# Nanobody design against a bAvd family protein

The target is a bacterial bAvd family protein from a diversity-generating retroelement. Its binding site is a largely helical surface bordered by loops.

Target sequence: MSSKPNNKRVNSAKDLDVYRFAYDLAMAIFELSKRFPPEEKFALTTQIRRSSRSVCLNLREAWAKRRYQAHFVSKLTDSDGENSETDSSLDFAKDCGYTSAGEHQRWQPNAQTSGACLDKC

Starting nanobody: EVQLVESGGGLVQPGRSLTLSCAASGFTVSGYAMGWYRQAPGKQRELVAAIFKTFALYADSVKGRFTISRDNAKNSIYLQMNSLRPEDTALYYCARIGPNDDSDEYPYWGQGTQVTVSS

Modelled complex:
Amino acid sequence: MSSKPNNKRVNSAKDLDVYRFAYDLAMAIFELSKRFPPEEKFALTTQIRRSSRSVCLNLREAWAKRRYQAHFVSKLTDSDGENSETDSSLDFAKDCGYTSAGEHQRWQPNAQTSGACLDKC
Amino acid sequence: EVQLVESGGGLVQPGRSLTLSCAASGFTVSGYAMGWYRQAPGKQRELVAAIFKTFALYADSVKGRFTISRDNAKNSIYLQMNSLRPEDTALYYCARIGPNDDSDEYPYWGQGTQVTVSS
Repeated sequence: MSSKPNNKRVNSAKDLDVYRFAYDLAMAIFELSKRFPPEEKFALTTQIRRSSRSVCLNLREAWAKRRYQAHFVSKLTDSDGENSETDSSLDFAKDCGYTSAGEHQRWQPNAQTSGACLDKC
Repeated sequence: EVQLVESGGGLVQPGRSLTLSCAASGFTVSGYAMGWYRQAPGKQRELVAAIFKTFALYADSVKGRFTISRDNAKNSIYLQMNSLRPEDTALYYCARIGPNDDSDEYPYWGQGTQVTVSS
């Protein structure tokens, strides 16, 4: 059984790029954070939504400016910083009881690149 | 002494797979943005894939077919190339793209490994 119509010939988690994972993470955080309590509205909720979206924005800018080596690396570094902020924010969400341990493990943004790390909802 | 040694190139039929390897010495690959560039005859060298920390980025022409990876224990990066097409024929270069600052250093290149996709 060959892969499906050409796009599906490489349909596995290892074929997803990190932008797609970062985008899906930002959308998952949007949905998860709807459940955060109102006292977090201008704290954890705002912070985690902003940082997770910024990963995507900085990755887009890095690629757009990839011919300028220093700008490329600078925007990748900015993405890494926002990714680390998102990771810490997810730890707080779990430890404060806003998300389950399973939701936390599913959406960890610092997972090593591998086929398994891209298996999301 | 910074060195990048590519291997794994060859002649393959369309639709087949190939894995390129790049062994680095003189620096730690995990500390840098690393990438694969390619240059077809008569064309400019283009960035095909890059890896930095947990981020992997790809040119649109290879998304879904190519996967860049890093093995920190072997101080190496790889390019898994699936569903190869004749237009993927090129000399493939491993590169250290550079540090986070605006230094005078250009990307540091390996010697390249030839990939030829032909029926």

None of these binders has been made or assayed, so structures and outcomes alike are computed. Residues are numbered sequentially along each chain, not by an antibody scheme.

At the start, the binder's CDR2 lies across target W63, L76 and D80, while CDR3 meets target Q69. Each round modifies the baseline, the best design so far.

## Round 1: P to D at position 99

In the model, this change appears beneficial to binding, and it joins the baseline. Both proline and aspartate at this CDR3 position only graze target V73, so the contacts do not explain the gain.

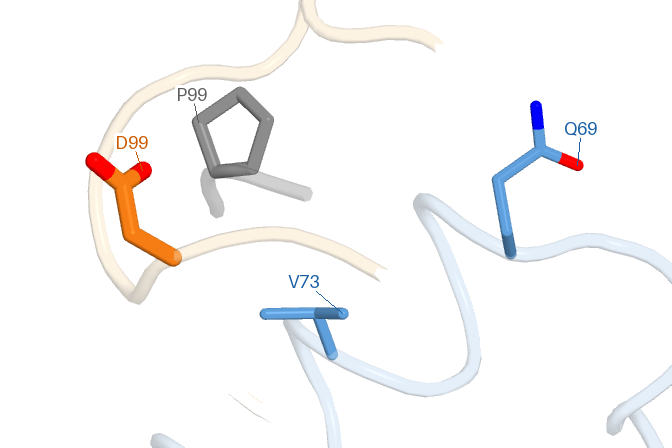
P to D at position 99 near target Q69 and V73, with the old side chain gray, the new one orange and target residues blue. The close-ups each come from a single predicted structure, whose polar contacts are dashed; only those that persist from model to model count as bonds in the text.

## Round 2: F to T at position 52, P to Q at position 107

The pair is predicted to render the binder far less potent at binding, and is dropped. In the baseline, CDR2's F52 rests on target L76 and CDR3's P107 on target Q69. The variant cannot be placed reliably. Losing a large hydrophobic ring is a plausible cause, but neither change is tested alone.

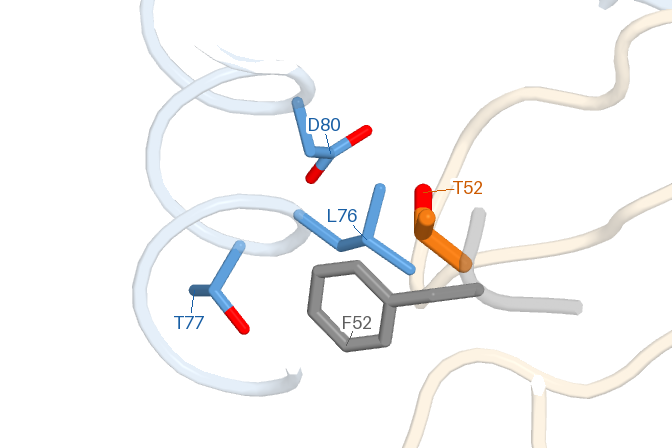
F to T at position 52, with target L76, T77 and D80.

## Round 3: I to V at position 51, T to I at position 54

The model says these CDR2 changes strengthen the interface, and both are kept. V51 meets target A116, where I51 has no stable partner. Position 54 trades packing against target T113 for light contacts that include V18, P109 and A116, a partly nonpolar patch that may suit isoleucine. This round cannot divide the credit.

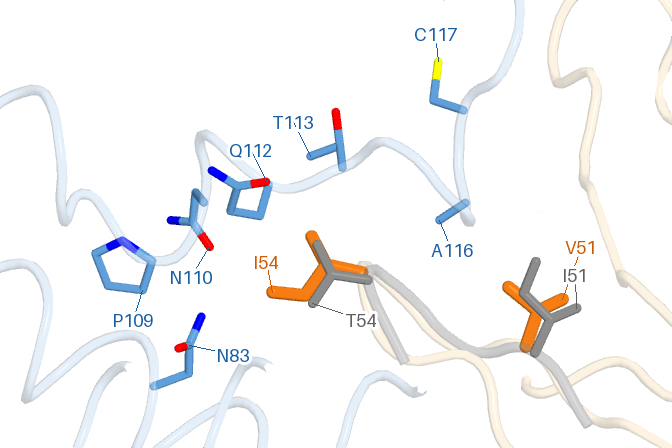
I to V at position 51 and T to I at position 54, with target P109, T113 and A116.

## Round 4: A to Y at position 56

Where this change is made, predicted affinity is about preserved, and the baseline keeps alanine. In CDR2, A56 brushes target D17 and V18, whereas tyrosine reaches target C117. Binder F55 loses target V55, which may offset the new contact.

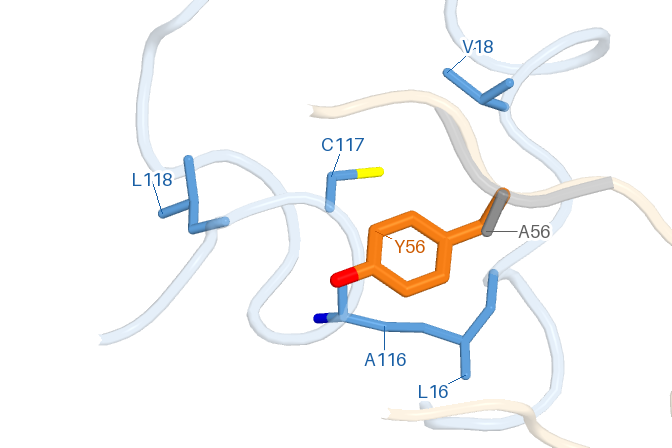
A to Y at position 56, with target V18 and C117.

## Round 5: I to T at position 54

Applied to this binder, the reversal is predicted to be detrimental to binding, so I54 stays. Threonine keeps light contact with target N83 and N110 but leaves V18, P109 and A116. With binder V51 unchanged, this isolates a benefit of isoleucine, perhaps its larger nonpolar surface.

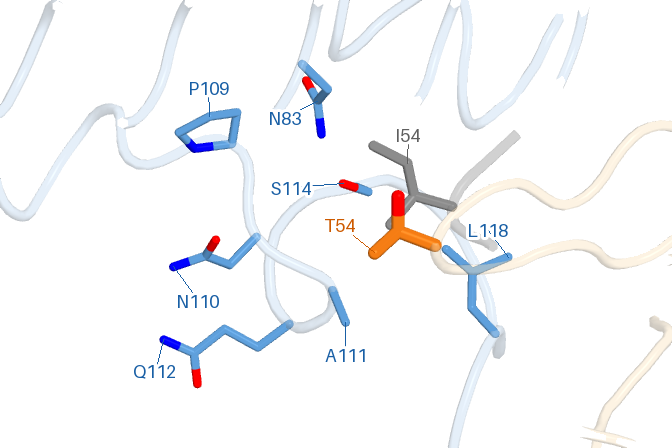
I to T at position 54, with target N83, P109 and N110.

## Round 6: A to R at position 59

When arginine is modeled here, the complex is destabilized, and A59 remains. Either CDR2 residue sits against target W63, but arginine brings a positive charge close to target R66. Repulsion may contribute, as may added bulk.

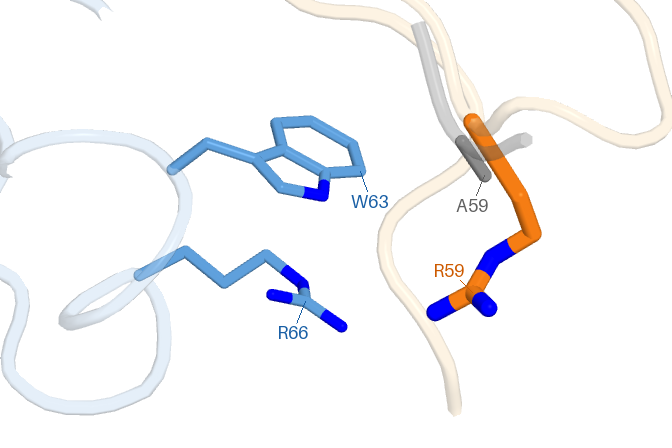
A to R at position 59, with target W63 and R66.

## Round 7: F to I at position 52, Y to N at position 58, E to D at position 105

This set appears highly detrimental to predicted binding and is discarded. No dependable complex emerges. In the baseline, Y58 in CDR2 and E105 in CDR3 only skim target W63 and Q69 respectively, so suspicion falls on removing the F52 ring from target L76, though that is not isolated.

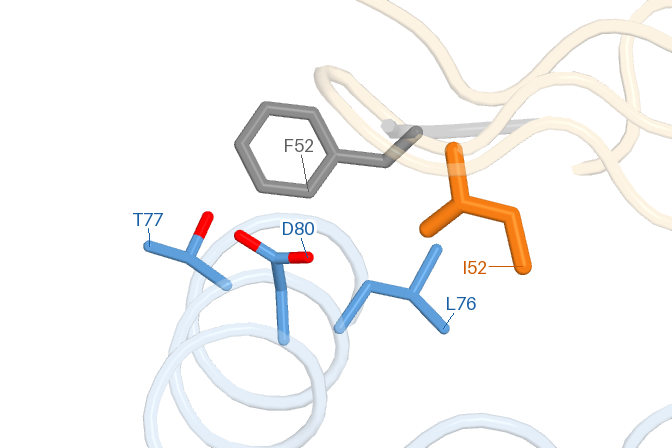
F to I at position 52, with target L76, T77 and D80.

## Round 8: I to Q at position 54, Y to L at position 58, I to Y at position 97

These changes are expected to render the binder less potent at binding, and none is kept. Q54 hydrogen-bonds to target N110, and L58 still skims target W63. In CDR3, Y97 lies against target F72 and V73 but loses isoleucine's packing and backbone hydrogen bond with Q69. The new polar contact apparently fails to cover the losses.

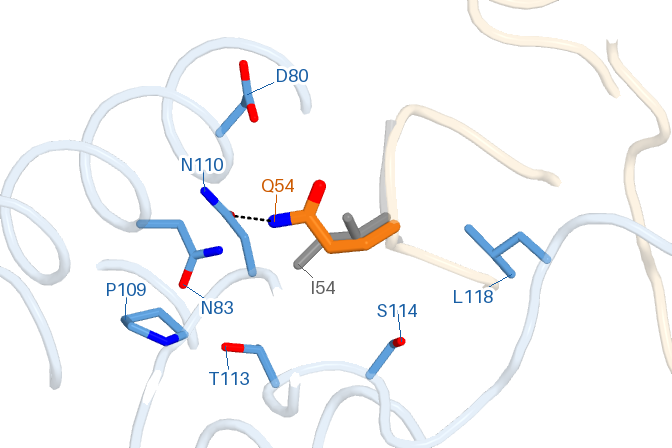
I to Q at position 54, with target N83, N110 and T113.

## Round 9: A to Y at position 59, E to S at position 105

The model says this pair weakens the interface, so the baseline stands. Y59 retains contact with target W63, and S105 turns a glancing contact with target Q69 into a hydrogen bond. These contacts leave the decline unexplained, although bulk at 59 is a candidate.

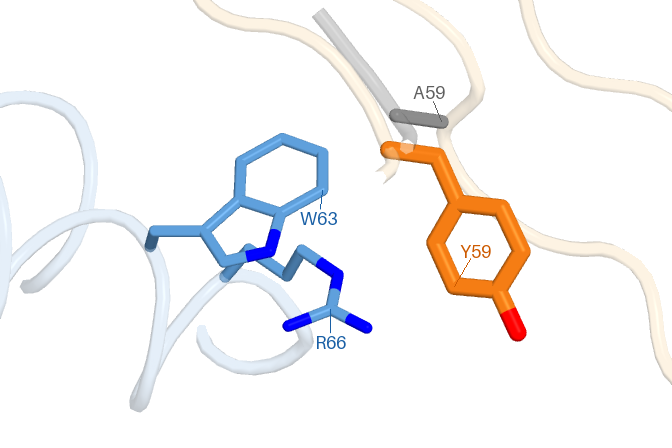
A to Y at position 59, with target W63 and R66.

## Round 10: L to F at position 57, A to F at position 59, D to S at position 104

Where these changes are made, computed affinity falls sharply, and they are dropped. CDR2's L57 normally nestles against target L59, W63 and L76, binder A59 also meets W63, and CDR3's D104 grazes target Q69. The variant has no trustworthy placement, possibly because two new rings crowd W63.

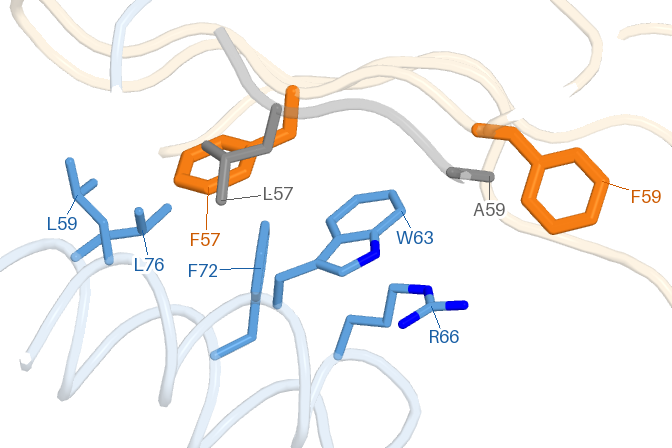
L to F at position 57 and A to F at position 59, with target L59, W63 and L76.

## Round 11: I to Y at position 54, L to F at position 57, Y to K at position 106

This combination is predicted to be very detrimental to binding and is not kept. Its bound position is uncertain. Binder I54 and CDR3's Y106 make only light baseline contacts, the latter with target Q69. Sharing F57 with round 10 suggests, without proving, that leucine fits the hydrophobic patch better.

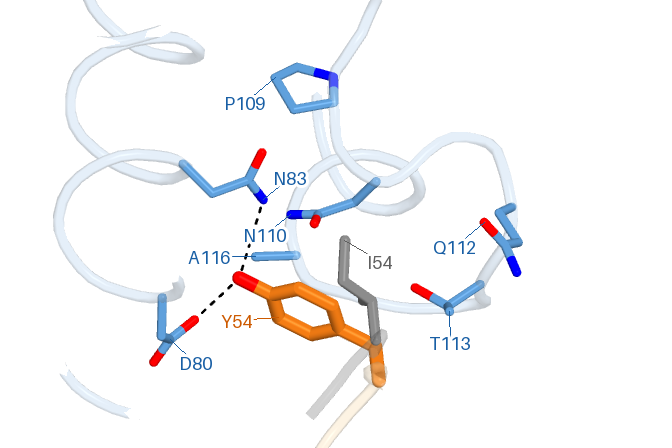
I to Y at position 54, with target N83, P109 and N110.

## Round 12: D to P at position 99, E to D at position 105

When this pair is modeled, the complex is about as stable as before, and the baseline holds. The binder shifts, and light contacts give way to P99 packing against target V73 and D105 against target A70. The advantage of D99 in round 1 may therefore depend on its neighbors.

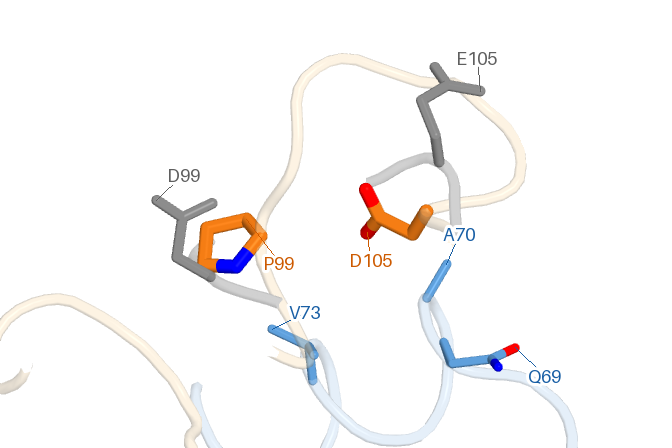
D to P at position 99 and E to D at position 105, with target Q69, A70 and V73.

## Round 13: G to S at position 31, K to R at position 53

These changes appear inconsequential for predicted binding and are not adopted. Position 31 in CDR1 has no lasting target contact either way. In CDR2, arginine preserves lysine's packing and salt bridge with target D80, suggesting that either positive side chain serves.

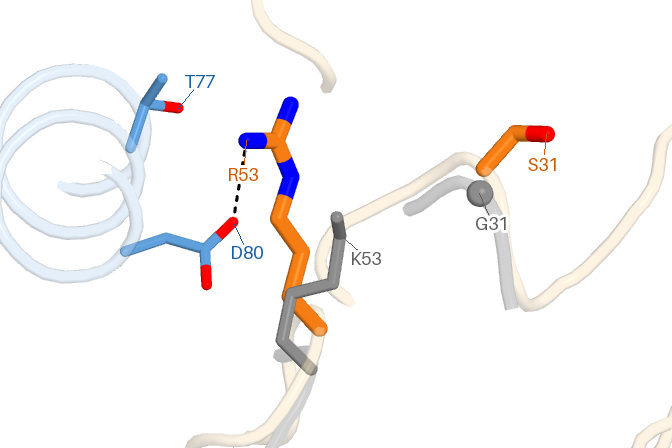
G to S at position 31 and K to R at position 53, with target T77 and D80.

## Round 14: F to L at position 55

Leucine renders the binder less potent at binding in the model, so F55 stays. This CDR2 ring reaches target V18, V55 and L59. Leucine keeps target S79 and D80 and adds L76, but misses that hydrophobic cluster, probably because it is shorter.

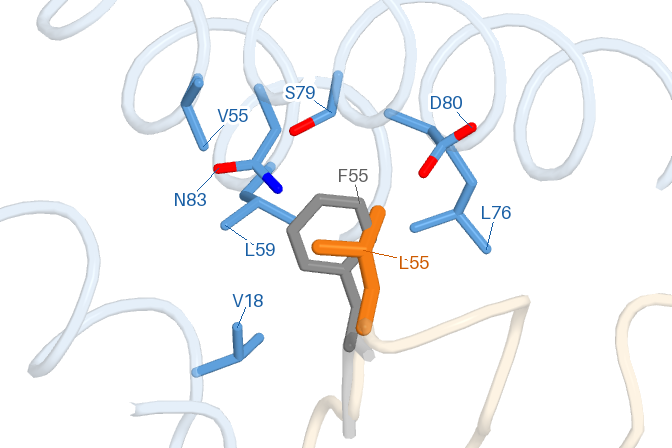
F to L at position 55, with target V18, V55, L59 and L76.

## Round 15: K to H at position 53, I to D at position 54

The model says this pair greatly weakens the interface, and it is discarded. H53 replaces the salt bridge to target D80 with a hydrogen bond, while D54 makes a backbone hydrogen bond with target T113. The binder moves, separating its F55 from target V55 and its K63 from target D17. Removing a positive charge and adding a negative one near D80 is plausibly unfavorable.

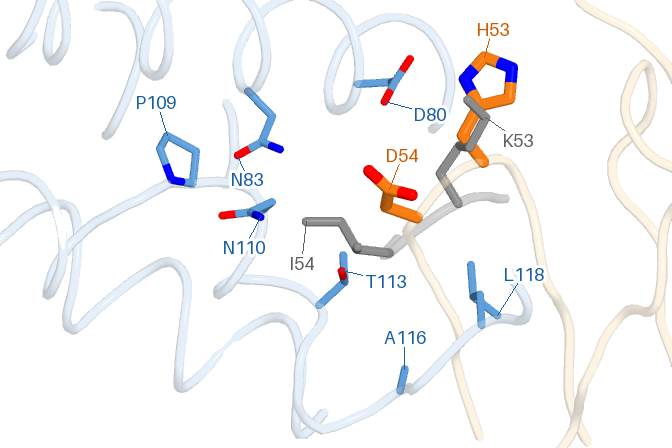
K to H at position 53 and I to D at position 54, with target D80 and T113.

## Round 16: A to T at position 59, D to I at position 99, E to Y at position 105

With these changes, predicted affinity drops steeply, and the baseline is retained. T59 still meets target W63, I99 grazes target V73, and Y105 gains a backbone hydrogen bond to target Q69. The binder shifts and its I97 loses its own bond to Q69, but the contacts do not explain so large a loss.

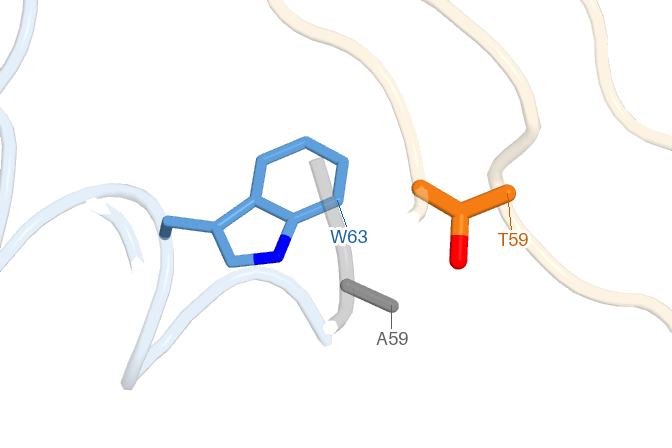
A to T at position 59, with target W63.

## Round 17: A to V at position 33, A to Y at position 56, P to T at position 107

When these changes are modeled, the complex is stabilized, and all are kept. In CDR1, A33 only brushes target V73 and L76, whereas the larger valine presses against both and F72. T107 adds a hydrogen bond to target Q69, and Y56 lightly touches target V18 and T113.

The binder repositions, its framework Y37 bonding to Q69 as its I97 loses that bond. Since Y56 alone is neutral in round 4, V33 and T107 are likelier contributors, but neither is isolated.

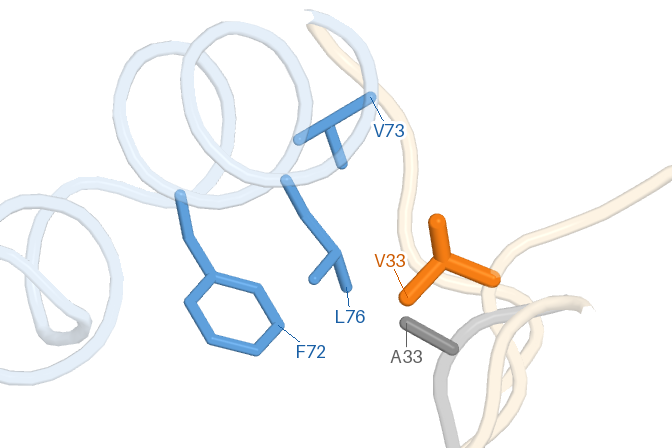
A to V at position 33, with target F72, V73 and L76.

## The resulting design

The round 17 design is the best overall, with a confidently modeled interface and far better predicted binding than the start. It carries V33, V51, I54, Y56, D99 and T107.

Final sequence: EVQLVESGGGLVQPGRSLTLSCAASGFTVSGYVMGWYRQAPGKQRELVAAVFKIFYLYADSVKGRFTISRDNAKNSIYLQMNSLRPEDTALYYCARIGDNDDSDEYTYWGQGTQVTVSS

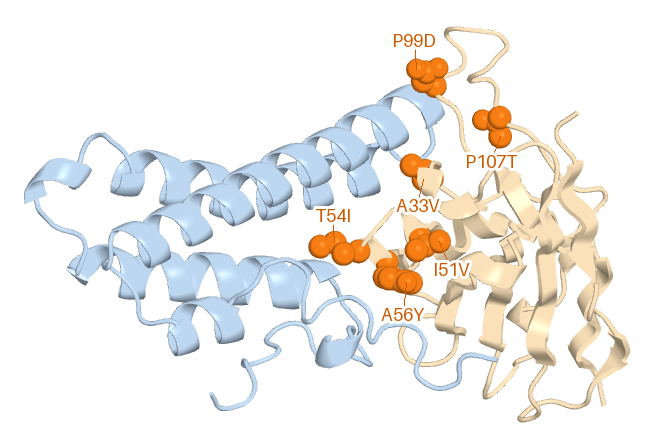
The final complex, with the target pale blue, the binder pale orange and side chains that differ from the start as orange spheres.

## What this target wants

The predictions favor a hydrophobic CDR2: F55 reaching target V18, V55 and L59, F52 over target L76, L57 against target W63, and isoleucine at 54. They also favor small alanine at 59 and a positive residue at 53 facing target D80. Single changes support the choices at 54, 55 and 59, while the others rest on combined changes.

Around this core, the favored design sets V33 and I97 against target F72 and V73, and offers target Q69 hydrogen bonds from Y37, N100 and T107.

The predictions disfavor a shorter side chain at 55, polar residues at 54, and bulk or positive charge at 59. Combinations that remove the ring at 52 or add one at 57 fare especially poorly, and an extra hydrogen bond does not by itself signal better predicted binding.